# Mutating a minibinder against a thiamine pyrophosphate-binding protein

The target was a bacterial thiamine pyrophosphate-binding protein.

Target sequence: MTTTVGQYLLDRLKDYGVRHVFGVPGDYNLEFLDLIEDDPGLEWVGNCNELNGAYASDGYGRINSMAALVTTFGVGELSAINGVAGSYAESVPVVKIVGMPSRNASINRRYMHHTLGDGEFMKFYDMYRAITVARTVLNKQNAKSEIDRVLAECALHKKPVYIGIPADVAHLSIDVSTPMIYKPKSDKKS

Starting binder sequence: GEDEEMLIRLYRMAHRVIALFEALYTLSKRGKISEEESEALRKALNKAIPDFFKYAEEVRKKIGI

Predicted structure:
Amino acid sequence: MTTTVGQYLLDRLKDYGVRHVFGVPGDYNLEFLDLIEDDPGLEWVGNCNELNGAYASDGYGRINSMAALVTTFGVGELSAINGVAGSYAESVPVVKIVGMPSRNASINRRYMHHTLGDGEFMKFYDMYRAITVARTVLNKQNAKSEIDRVLAECALHKKPVYIGIPADVAHLSIDVSTPMIYKPKSDKKS
Amino acid sequence: GEDEEMLIRLYRMAHRVIALFEALYTLSKRGKISEEESEALRKALNKAIPDFFKYAEEVRKKIGI
């Protein structure tokens, strides 16, 4: 069975019980948002800003098995960080999904709208290390395994995770016909 | 110390109240909230608000303000 990277992520989110997706549209997440709006099992629920989205997803995640927050790359990730940090501290399973610049733009390291002005795309990814239990940036080759892993870690630990989707990756075709059973690292010894 | 730990707990309780309000408001005004979701959010919020105020009063008494 083939699907797209973006649709595979949405299908796994629905499997974990997500029905509403919070966030803010931006330049790098528009194609992914189209997939959400086209999915009859999901509802896009736009927020006034990224911090409002982080709080709304936290609240939803307190009464639902998982919540999803979609933002775009750049200073909006700084705007959301306080909310996601609170979700981490309070053990709320929020999946932060970030639309990122295309891989060609990342290679060129040009000044882009929403950067810190230095063209360093991985700085925001690195900042979220302290407040997530799993992180990834998707490509065609890693999408199935990394989506399976990161969502399973979110569900197991009931804590935030981070999934970056470059703008040119969301619609790439992938083969998901072979089941992959990811078993997250257990903390039963703790 | 003990005072700092009490204030940290109070801040976390405030965060919880705000998060539940944002979810309930956003889904009610911008989305299609189910009756089950509305009930769950309202129940959680109705517990979180008095818990916050009760603990705030406890902290106030303990630190003498």

All structures and effects on binding described here were predicted by a model, not measured in a laboratory.

## Round 1: Lys32His and Leu41Ile

With Lys32His and Leu41Ile, predicted affinity was essentially unchanged. In the binder's loop, histidine kept lysine's backbone hydrogen bond and packing with target Glu43 and added a hydrogen bond to it. On helix 2, isoleucine met target Ile63 as leucine had. The starting design remained the baseline.

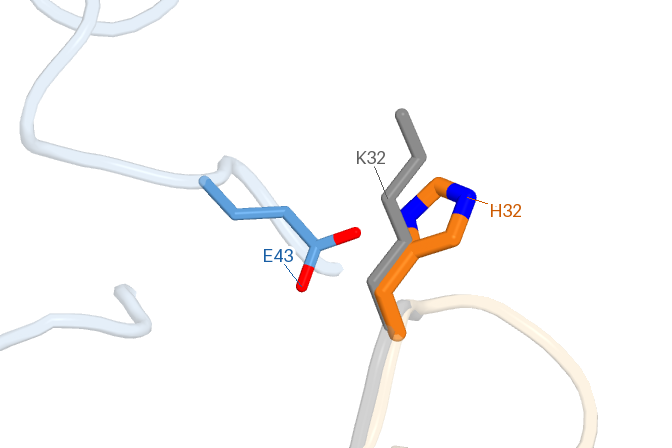
Lys32His beside target Glu43, with the old side chain gray, the new one orange and the target residue blue. Each close-up shows one of several predicted models, with close polar atoms joined by dashes; only those that persist from model to model count as bonds in the text.

## Round 2: Leu27Gln

Predicted affinity fell sharply with Leu27Gln. The leucine, on binder helix 1, had rested against target His20, Phe22 and Val45, whereas the variant could not be placed reliably. A polar amide probably suited this largely hydrophobic patch poorly.

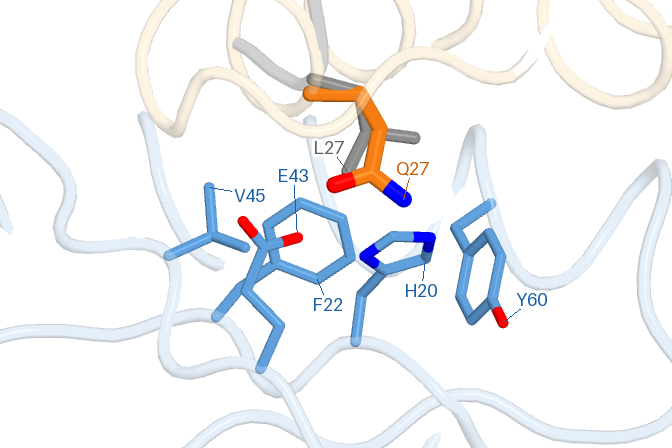
Leu27Gln overlaid on the earlier pose, near target His20, Phe22 and Val45.

## Round 3: Glu37Asp

Glu37Asp ranked lower than the baseline. Shortening this helix 2 side chain exchanged a hydrogen bond to target His20 for a salt bridge with target Arg19 and contact with target Ile63. Since the charge was preserved, glutamate's reach seemed to matter.

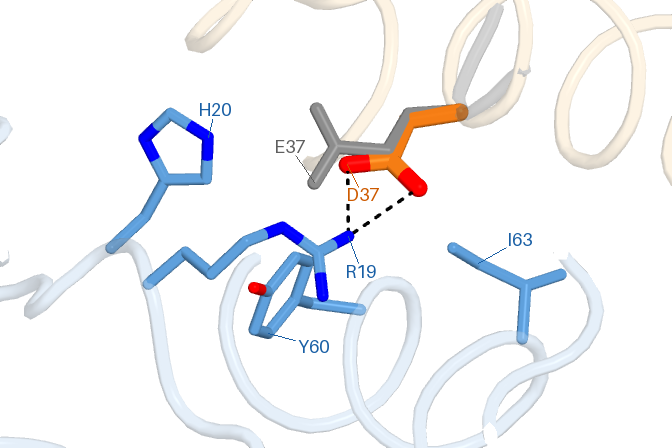
Glu37Asp with target Arg19, His20, Tyr60 and Ile63.

## Round 4: Ile18Met and Leu27Ile

Combining Ile18Met and Leu27Ile on helix 1 decreased predicted affinity. Methionine lost isoleucine's contact with target Tyr55. Binder Ile27 still touched target His20 and Phe22 but traded Val45 for Tyr60, and binder Lys32 stopped packing against target Glu43. Both replacements were hydrophobic, suggesting a problem of shape at either site.

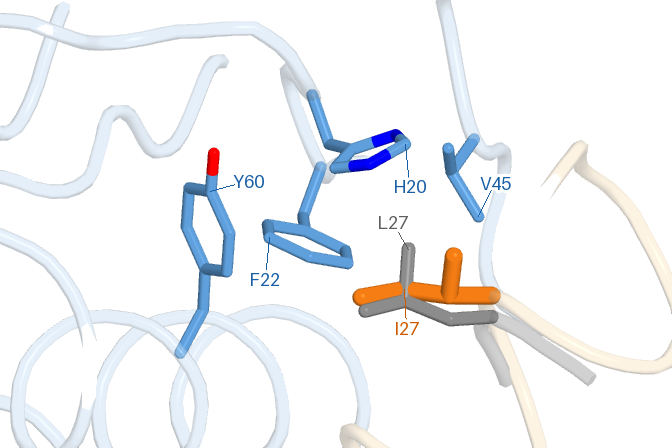
Leu27Ile among target His20, Phe22, Val45 and Tyr60.

## Round 5: Arg30Gln

Predicted affinity rose with Arg30Gln, which entered the baseline. The helix 1 arginine had only grazed target Glu43, Val45, Gly46 and Cys48. Glutamine hydrogen-bonded to the backbone of target Gly46, so a shorter, neutral side chain apparently fitted this strand better.

Elsewhere, binder Lys32 exchanged its hydrogen bond with target Glu43 for bonds to target His20 and Trp44. Binder Arg12 gained one to the backbone of target Ala89, while binder Thr26 lost contact with target Phe22.

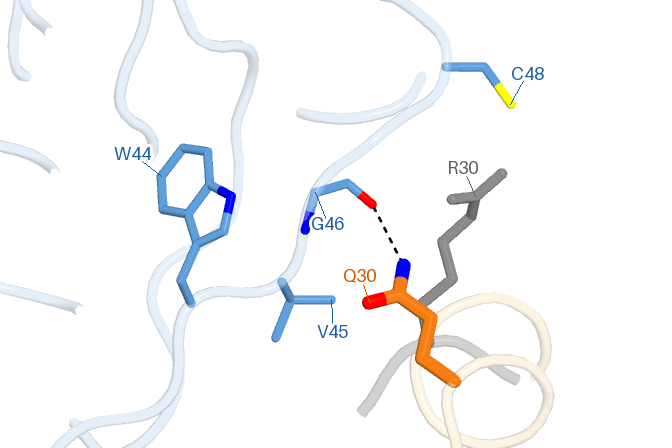
Arg30Gln alongside target Trp44, Val45, Gly46 and Cys48.

## Round 6: Glu22Phe and Glu37Ser

Computed binding went down with Glu22Phe and Glu37Ser. On helix 1, phenylalanine kept contact with target Tyr55 and Ala56 and added Asn52, but serine lost the hydrogen bond to target His20. Binder Arg12 and Ala19 also lost their respective links to target Ala89 and Tyr55. The missing His20 bond echoed round 3, though either mutation could have been responsible.

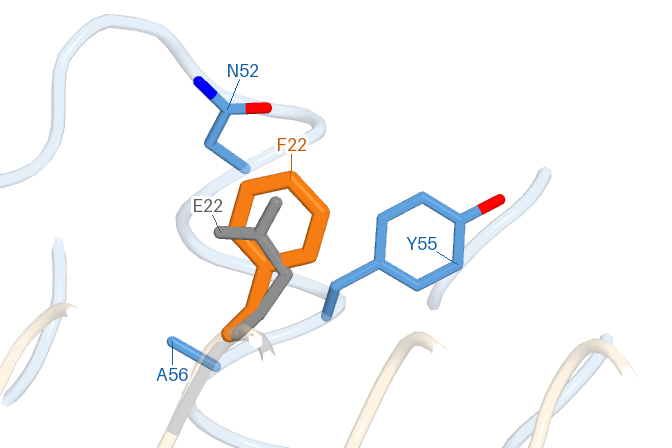
Glu22Phe facing target Asn52, Tyr55 and Ala56.

## Round 7: Ala19Leu and Glu37Met

The variant carrying Ala19Leu and Glu37Met ranked far lower. Methionine lay against target Tyr60 and Ile63, giving up the bond to His20. Leucine touched target Tyr55 and Asp58 as alanine had, but its helix 1 neighbours Arg12, Arg16 and Ile18 all lost target contacts. Its bulk may have disturbed how the helix sat.

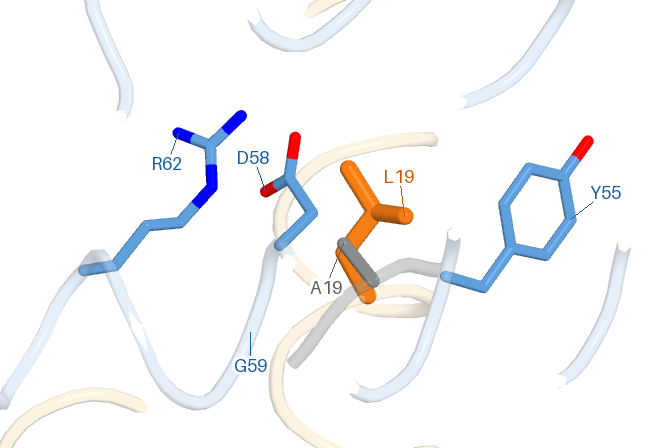
Ala19Leu against target Tyr55, Asp58, Gly59 and Arg62.

## Round 8: Ile18Trp and Asp51Glu

Ile18Trp and Asp51Glu increased predicted affinity, and both were carried forward. Tryptophan took over isoleucine's contact with target Tyr55, plausibly offering that ring a broader surface, and binder Arg12 gained packing against target Glu90. Position 51, on helix 2, had no consistent target partner before or after.

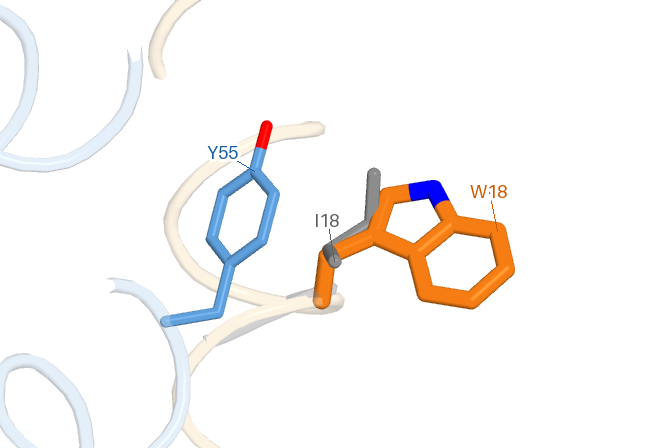
Ile18Trp next to target Tyr55.

## Round 9: Glu51Asp

The reversal Glu51Asp left predicted affinity about the same, so the baseline kept Glu51. Neither acid engaged the target steadily. Because this variant retained binder Trp18, it pointed to tryptophan as the source of the previous gain.

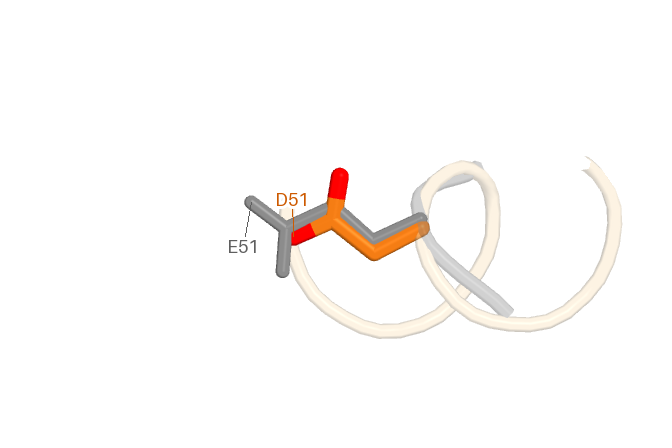
Glu51Asp, with no target residue close enough to draw.

## Round 10: Arg12Lys and Glu37Thr

Predicted affinity was lower with Arg12Lys and Glu37Thr. On helix 1, lysine preserved arginine's packing against target Glu90, and binder Leu20 gained contact with target Gly59. Threonine merely brushed target Ile63 and lacked the bond to target His20, the likelier cause, although the mutations were not separated.

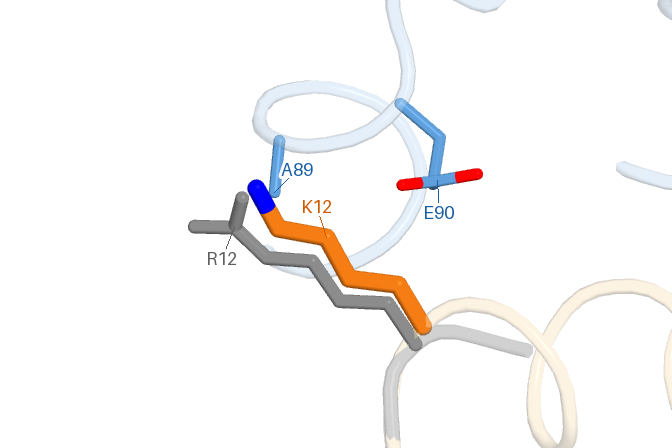
Arg12Lys near target Ala89 and Glu90.

## Round 11: Leu20Gln and Glu22Ile

Leu20Gln and Glu22Ile, both on helix 1, sent computed binding down steeply. Glutamine still met target Arg62, while isoleucine kept target Tyr55 and Ala56 but lost Asn52. Binder Glu37 gained contact with target Ile63. These modest shifts hardly explained so large a drop, though the changed polarity at either site may have contributed.

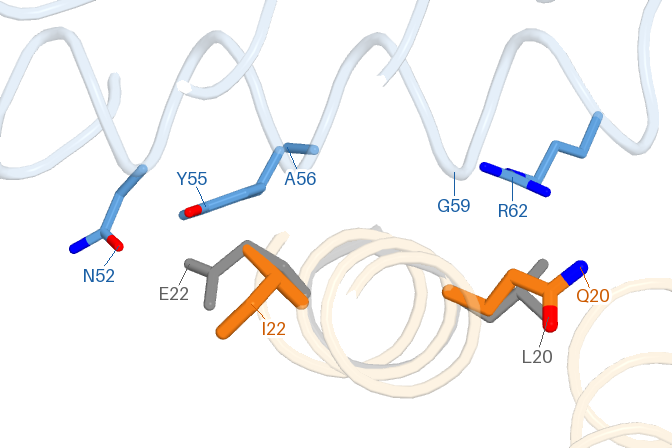
Leu20Gln and Glu22Ile with target Asn52, Tyr55, Ala56, Gly59 and Arg62.

## Round 12: Leu27Lys and Ala44Val

With Leu27Lys and Ala44Val, predicted affinity was far lower. The complex could not be modelled confidently, so the new contacts were unknown. The helix 2 alanine had only skimmed target Ile63, whereas leucine had covered the patch around target Phe22 and Val45. Given round 2, placing a charge there was the more plausible cause.

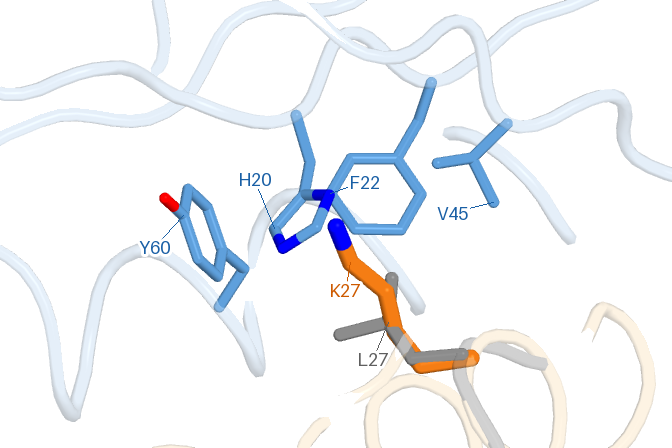
Leu27Lys overlaid on the earlier pose, near target His20, Phe22, Val45 and Tyr60.

## Round 13: Ala23Ile and Glu36Gln

Predicted affinity decreased greatly with Ala23Ile and Glu36Gln, and no dependable binding arrangement emerged. Binder Ala23 had sat against target Ala56 and Gly59, where closely approaching helices probably left little room for isoleucine. Binder Glu36, on helix 2, had lacked a regular target contact, making it the weaker suspect.

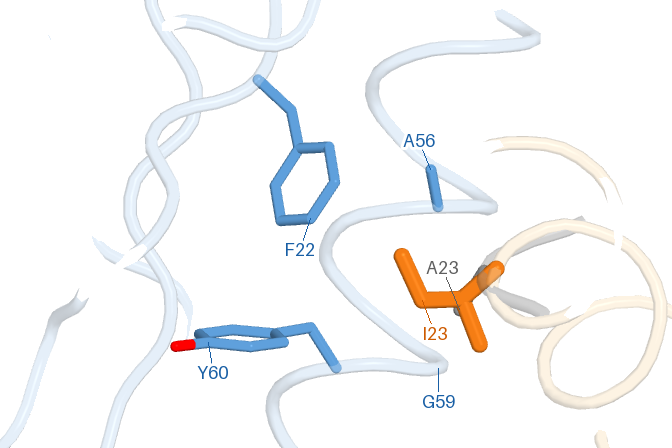
Ala23Ile with target Phe22, Ala56, Gly59 and Tyr60.

## Round 14: Lys29Val and Ala44Leu

The design with Lys29Val and Ala44Leu ranked higher and became the baseline. Where alanine had scarcely reached target Ile63, leucine packed against target Arg62, perhaps using the nonpolar stretch of that side chain. Position 29, on helix 1, stayed without a steady partner, though its contribution could not be excluded. Binder His15 and Glu37 gained packing with target Asp58 and Ile63, respectively, while binder Arg12 lost its packing with target Glu90.

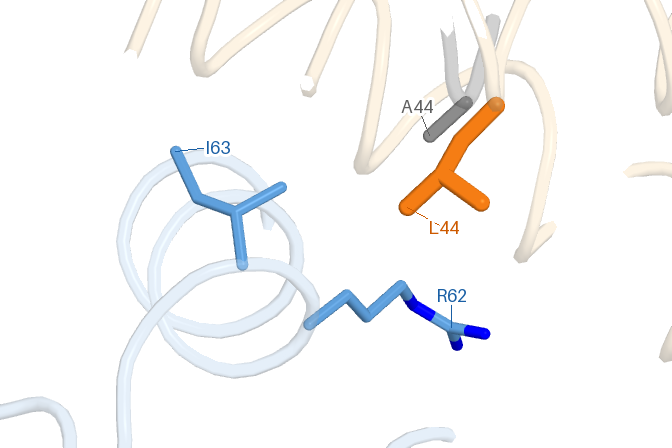
Ala44Leu beside target Arg62 and Ile63.

## Round 15: Lys32Pro and Leu41Gly

After Lys32Pro and Leu41Gly, predicted affinity fell by a wide margin. Proline kept the loop's contacts with target His20 and Glu43 but lost the hydrogen bond to the backbone of target Trp44. Binder positions 40 and 41 stopped packing against target Ile63, although binder Leu44 now reached it. Glycine may also have destabilized helix 2.

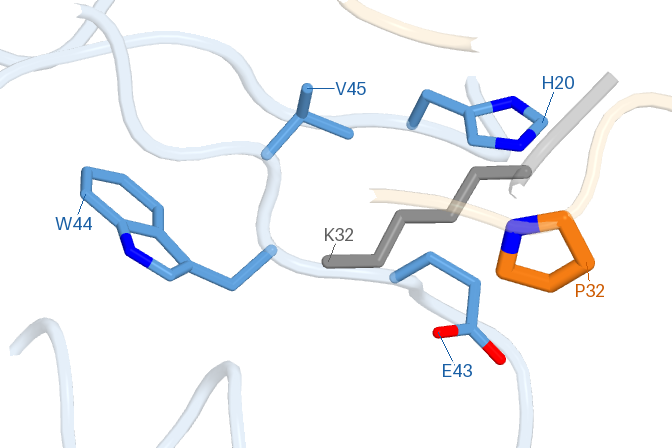
Lys32Pro near target His20, Glu43, Trp44 and Val45.

## Round 16: Ser28Thr and Lys62Glu

Computed binding held roughly level with Ser28Thr and Lys62Glu, and neither was kept. These positions, on binder helices 1 and 2 respectively, made no lasting target contact in either form.

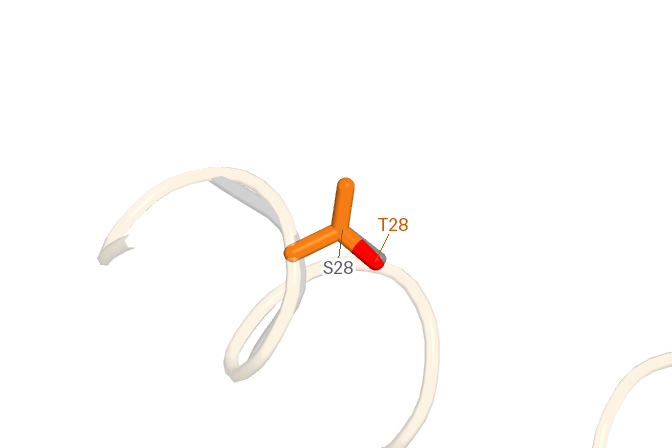
Ser28Thr, with no target residue within drawing range.

## Round 17: Asn46Ala

Asn46Ala made little difference to predicted affinity, and the baseline stood. Neither side chain at this helix 2 position touched the target consistently.

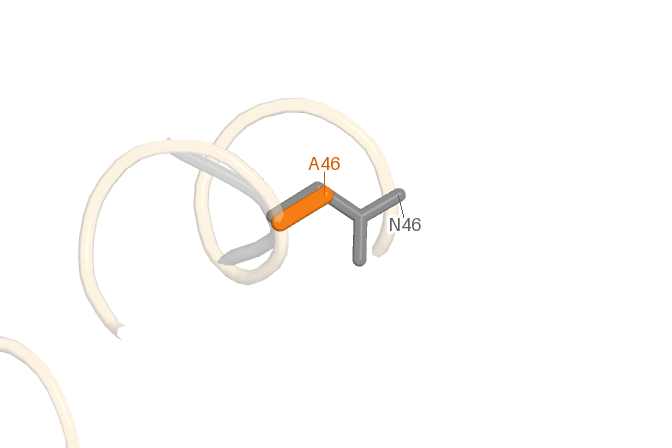
Asn46Ala, with no target residue near enough to show.

## The final design

The best design came from round 14 and ranked far higher than the start. It carried Ile18Trp, Lys29Val, Arg30Gln, Ala44Leu and Asp51Glu, and its interface was predicted with confidence.

Final binder sequence: GEDEEMLIRLYRMAHRVWALFEALYTLSVQGKISEEESEALRKLLNKAIPEFFKYAEEVRKKIGI

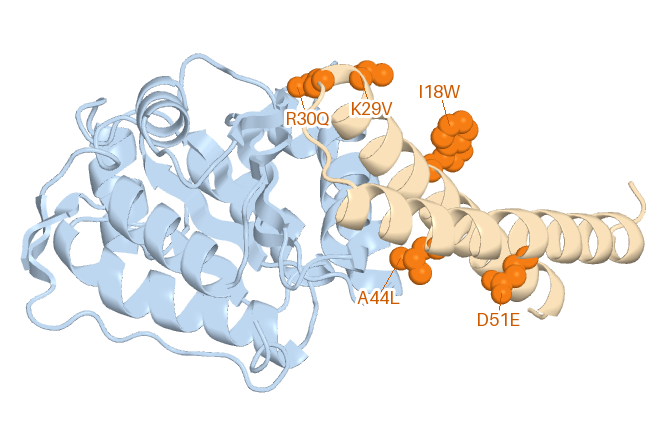
The final complex, with the target pale blue, the binder pale orange and side chains that differ from the start as orange spheres.

## What this target wants from a binder

Binder helix 1 carried most of the modelled interface. Its Arg12 and Arg16 formed salt bridges with target Glu90, and its His15 hydrogen-bonded to target Asp58. The predictions favored a large aromatic at position 18 against target Tyr55, leucine at 27 against target Phe22 and Val45, and glutamine at 30 for the target backbone. On helix 2, they favored glutamate at 37, long enough to reach target His20.

Paired mutations gave less certain support for small binder residues at 19 and 23, leucines at 20 and 44 against target Arg62, and glutamate at 22. They also suggested lysine or histidine at 32, and leucine or isoleucine at 41 against target Ile63.

The predictions argued against polar residues at binder position 27 and losing the hydrogen bond from 37, and more tentatively against bulk at 19 or 23, proline at 32 and glycine at 41. Changes confined to positions outside the interface offered little.